Scientist: The target is a CinA family protein from Nitrospirota bacterium.

Target sequence: MLPDRERIIQAVHRYFIEHSLTLSVAESCTGGLIMHLVTITPGASRYFIGGVVAYSADIKRSLLGVPPGTIQTHGVVSQETALAMASGVRGIMKADIGISTTGNLGPEVLEGREVGLVCFGYSSQGKEATRVFRFKGTREEIKESAALYALQHLLDFLEE

Starting minibinder: QRELTPRQRAEAIRQVVELLRSQGIPVSPEDVRARPDGADDGVTAEADVRLPDGRVYPNIWLRLKPQ

All structures and binding outcomes here are computed estimates, not measurements.

Step one is V43R+T44I+Y57F, at binder positions with no steady target contact. What happens?

Colleague: The result is a better predicted binder and becomes the reference. Binder Ile44 rests against target Thr39, Ala44, Ser45 and Phe48, and binder Phe57 against target Ile59 and Leu63, while Arg43 only grazes the target. Added hydrophobic packing probably helps, though no mutation is isolated.

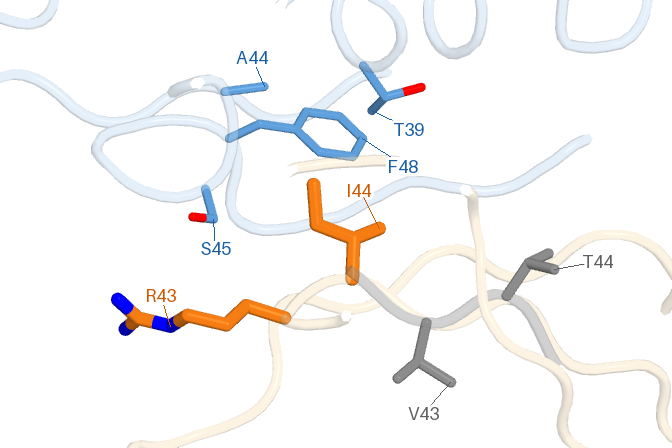
T44I and V43R near target Thr39, Ala44, Ser45 and Phe48, with old side chains gray, new ones orange and target residues blue. In every panel, a dashed line is a polar contact in that particular model; the text follows the consensus of the predictions, so the two can differ.

Scientist: And N59K+I60E+L62W? In the binder's fourth strand, Asn59 pairs backbones with target Val53, Ile60 touches target Val52, and Leu62 brushes target Ile49 and Gly50.

Colleague: That is a far poorer predicted binder, with no reliable placement on the target. Charge and bulk may disrupt the pairing of this strand.

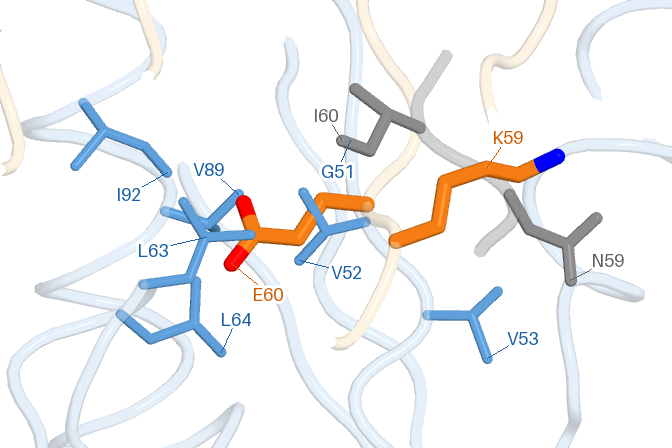
N59K and I60E overlaid on the reference pose, near target Val52, Val53 and Leu63.

Scientist: What about A39E+N59W+R63K? Binder Ala39 touches target Thr39, Asn59 lies against target Val53, and Arg63 hydrogen-bonds to the backbones of target Ser45 and Ile49.

Colleague: A far poorer predicted binder again. Binder Trp59 and Lys63 keep the old contacts, and Glu39 gains a backbone bond to target Thr39, so the contacts don't explain the drop.

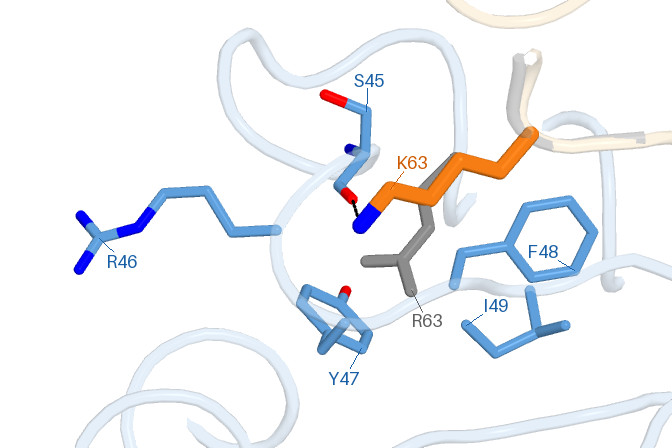
R63K beside target Ser45, Arg46 and Ile49.

Scientist: Next is D37N+F57W+R63Y. Binder Asp37 hydrogen-bonds to target Thr39, Phe57 covers target Ile59 and Leu63, and Arg63 holds target Ser45 and Ile49.

Colleague: This variant is a much poorer predicted binder and finds no convincing pose. The new rings may fit badly, and tyrosine cannot reproduce arginine's hydrogen bonding, but the causes can't be separated.

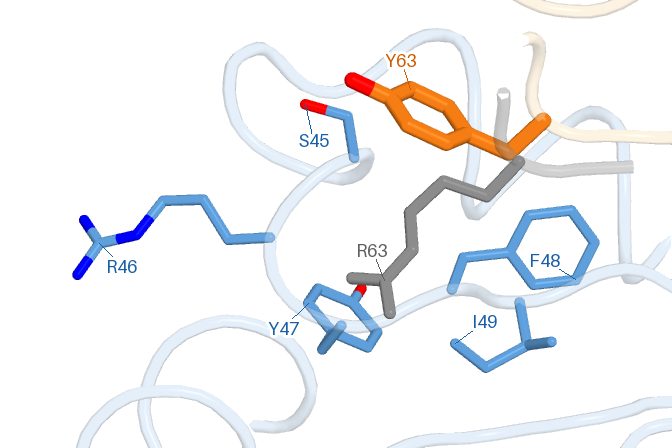
R63Y with target Ser45, Arg46 and Ile49.

Scientist: How about P36A alone? Binder Pro36, in the first strand, makes no lasting target contact.

Colleague: It yields a better predicted binder, our new reference. Ala36 stays off the target too, but binder Leu62 now meets target Met93, and binder Asp37 loses its hydrogen bond. Removing proline's backbone constraint may let the binder settle differently.

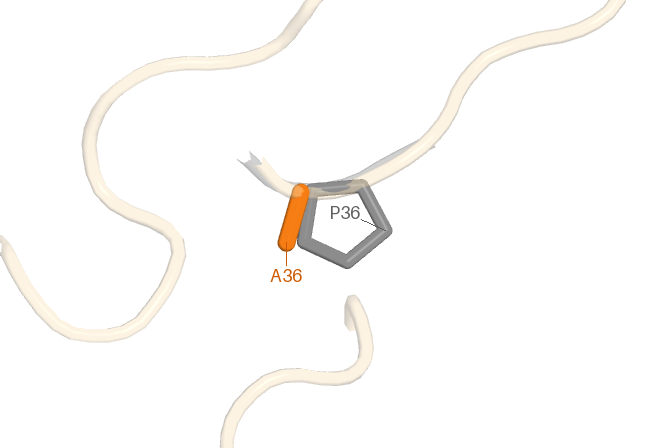
P36A, with no target residue close enough to draw.

Scientist: Then W61N? Binder Trp61 lies against target Met35, Thr39 and Phe48, and pairs backbones with target Gly51.

Colleague: That mutation alone makes a far poorer predicted binder, without a dependable pose. Small, polar asparagine presumably cannot fill the space of the indole ring, which suggests that tryptophan is an anchor.

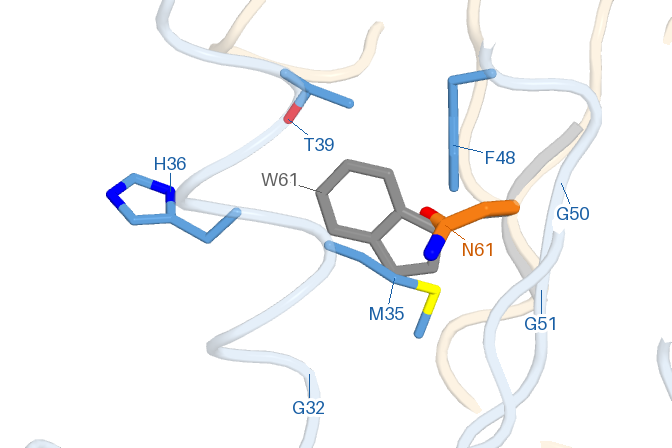
W61N overlaid on the reference pose, near target Met35, Thr39, Phe48 and Gly51.

Scientist: What does N59L do? Binder Asn59 both touches target Val53 and bonds to its backbone.

Colleague: We get a poorer predicted binder. Leu59 retains both interactions, so the contacts offer no clear reason. Placing a hydrophobic side chain beside a valine is evidently not enough.

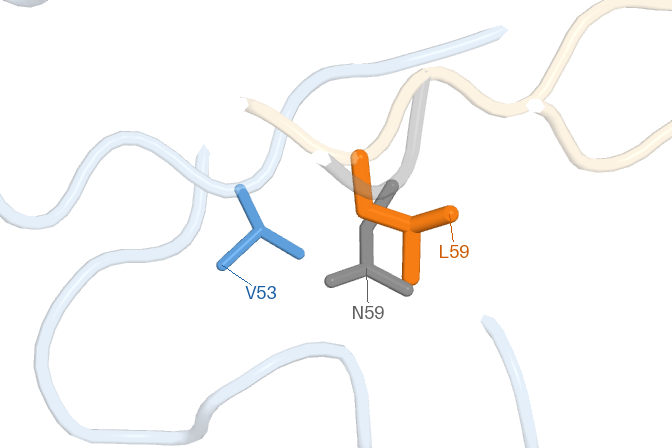
N59L next to target Val53.

Scientist: Consider L20K+A39N+F57Y. Binder Leu20, in the helix, touches target Leu63, as does Phe57. Binder Ala39 bonds to the backbone of target Thr39 and sits against target Ile40 and Pro42.

Colleague: The combination is a far poorer predicted binder, and its position is uncertain. Polar groups may suit these nonpolar surfaces badly. The starting design docks with Tyr57, though, so tyrosine alone is an unlikely explanation.

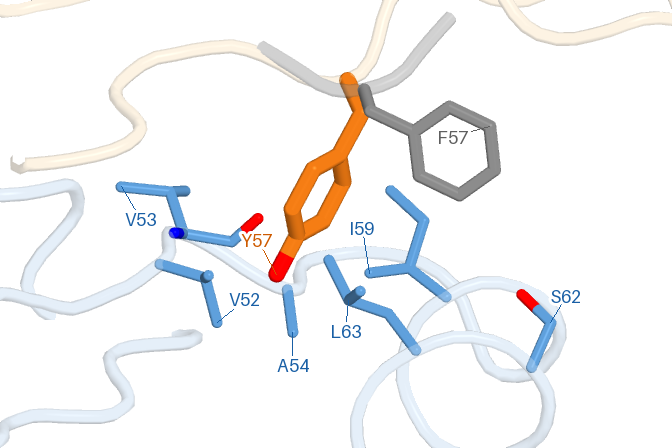
F57Y overlaid on the reference pose, near target Ile59, Ser62 and Leu63.

Scientist: And R7E+D37V+N59G? Binder Arg7 and Asp37 have no steady target partners, while Asn59 still pairs with target Val53.

Colleague: This is a better predicted binder and takes over as the reference. Binder Gly59 keeps the backbone bond without side-chain packing, and binder Ile60 leaves target Val52. Position 59 may favor minimal bulk, although Glu7 and Val37, both off the target, could contribute indirectly.

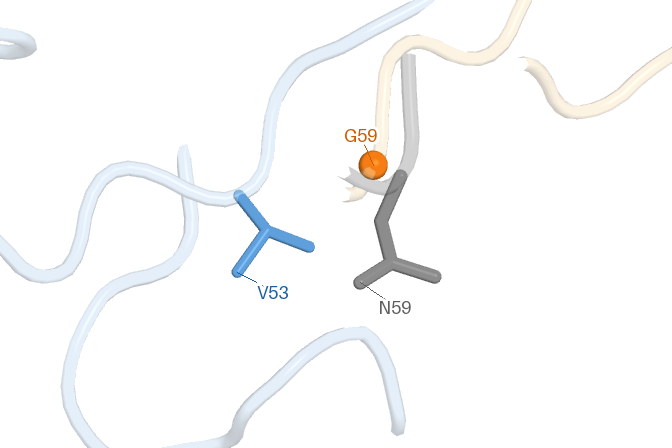
N59G next to target Val53.

Scientist: What of L19I+L20N+L62Y? Binder Leu19 touches target Ile92, Leu20 grazes target Leu63, and Leu62 rests on target Met93.

Colleague: Out comes a far poorer predicted binder, docked differently. Binder Ile19 now meets target Arg46, while binder Asn20 and Tyr62 sit by target Pro42 and Gly43. The leucines may help hold the fold or its original placement.

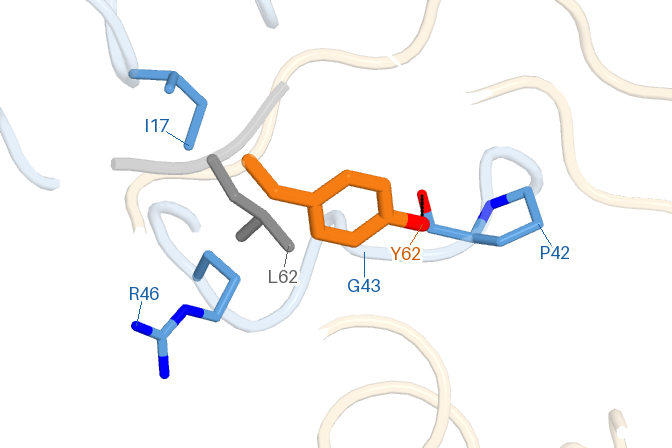
L62Y near target Pro42, Gly43 and Arg46, with the old binder overlaid on the new pose.

Scientist: And E3S? Binder Glu3, in the opening loop, has no steady target contact.

Colleague: It is a comparable predicted binder, so the reference stays. Ser3 doesn't engage the target either, which probably explains the indifference.

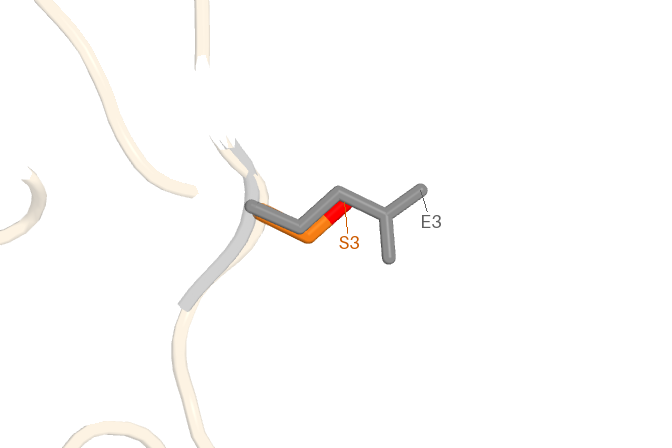
E3S, with no target residue within drawing range.

Scientist: What about L62M, where binder Leu62 meets target Met93?

Colleague: Predicted binding hardly moves, and we keep leucine. Binder Met62 makes the same contact, so a flexible hydrophobic chain of similar size seems to serve equally well.

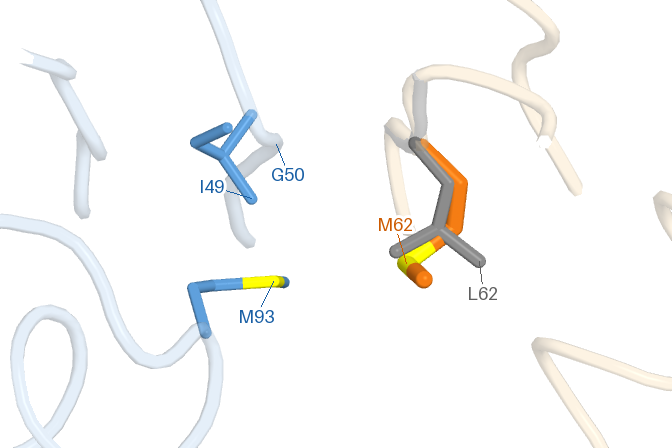
L62M beside target Ile49, Gly50 and Met93.

Scientist: And I44L? Binder Ile44 nestles among target Thr39, Ala44, Ser45 and Phe48.

Colleague: That is neither a better nor a poorer predicted binder, so isoleucine remains. Of those partners, binder Leu44 keeps only Thr39 and Ser45, while binder Ala39 picks up target Ile40. The patch appears to accept either aliphatic shape.

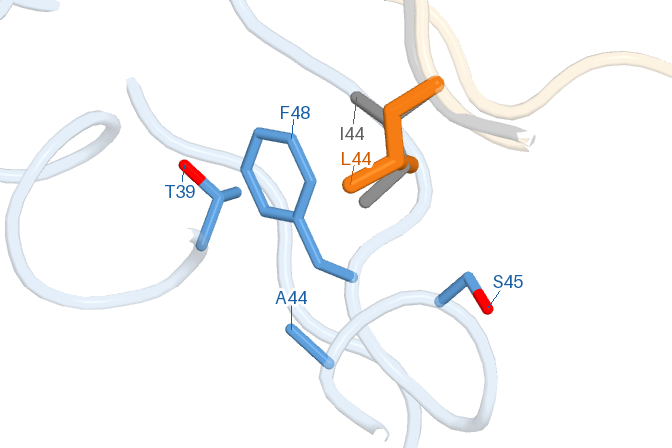
I44L among target Thr39, Ala44, Ser45 and Phe48.

Scientist: Now A39K+R55Q+I60P. Binder Ala39 contacts target Thr39 and Pro42, Arg55 skims target Asp58, and Ile60 leans on target Leu63.

Colleague: Here we have a far poorer predicted binder with no trustworthy pose. Proline lacks a backbone NH and could distort the pairing strand, though the other mutations may share the blame.

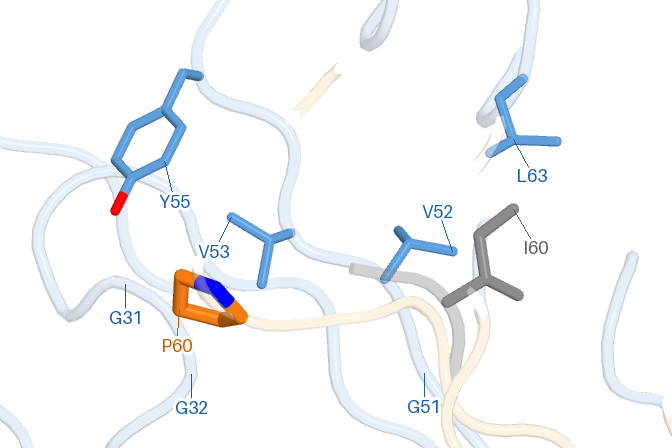
I60P overlaid on the reference pose, near target Gly51, Val52, Val53 and Leu63.

Scientist: How does V56F+G59M+L62K fare? Binder Val56 brushes target Ile59, Gly59 bonds to target Val53, and Leu62 touches target Met93.

Colleague: It is a much poorer predicted binder. Binder Phe56 makes no steady contact, Met59 adds packing against target Val53, and Lys62 still reaches target Met93. Bulk at 59 or charge at 62 may be costly, but neither is isolated here.

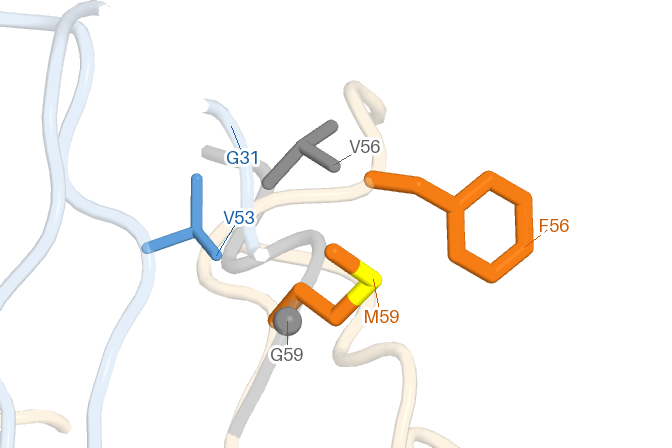
G59M and V56F with target Gly31 and Val53.

Scientist: And L20M+I25L+R55L? Binder Leu20 grazes target Leu63, Ile25 lies against target Ser62 and Leu63, and Arg55 just reaches target Asp58.

Colleague: Predicted binding is about the same, and the reference stands. Each replacement keeps its predecessor's contacts, suggesting that this edge tolerates hydrophobic substitutions and needs no positive charge at 55.

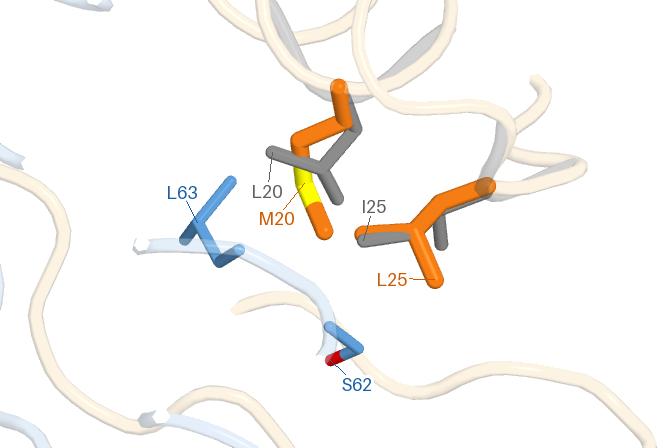
I25L and L20M beside target Ser62 and Leu63.

Scientist: Which design is best overall?

Colleague: The reference from step nine, carrying R7E+P36A+D37V+V43R+T44I+Y57F+N59G. It is a far better predicted binder than the start, with a confidently modelled interface.

Final sequence: QRELTPEQRAEAIRQVVELLRSQGIPVSPEDVRARAVGADDGRIAEADVRLPDGRVFPGIWLRLKPQ

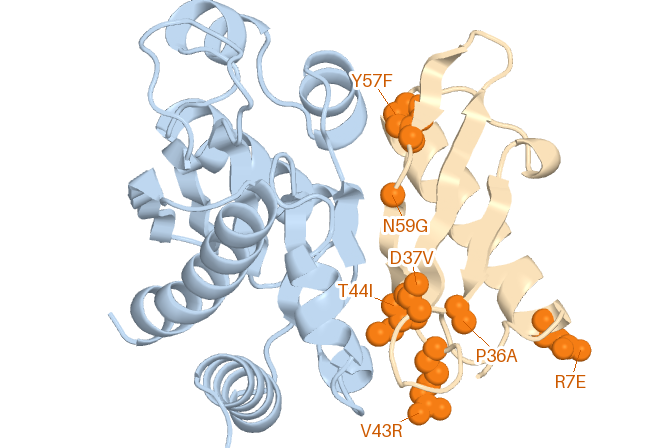
The final complex, with the target pale blue, the binder pale orange and side chains that differ from the start as orange spheres.

Scientist: So what does this target want from a binder?

Colleague: The predictions favor a strand whose residues 59, 61 and 63 pair backbones with target Val53, Gly51 and Ile49. Binder Trp61 has the clearest support, spreading its ring across target Met35, His36, Thr39 and Phe48. Binder Arg63 and Asp40 supply hydrogen bonds around target Ser45, though neither is tested alone, and small Ala39 bonds to the backbone of target Thr39.

Around that, they favor hydrophobic side chains: isoleucine or leucine at binder position 44 near target Thr39, leucine or methionine at 62 against target Met93, Leu19 against target Ile92, and Ile25, Phe57 and Ile60 around target Leu63. The best design also has glycine at 59 and alanine at 36.

They argue against asparagine at 61, leucine at 59 and proline at 36. More tentatively, since these appear only in combinations, they disfavor other bulky residues at 59, larger polar ones at 39, and charge, proline or extra aromatic rings in the pairing strand.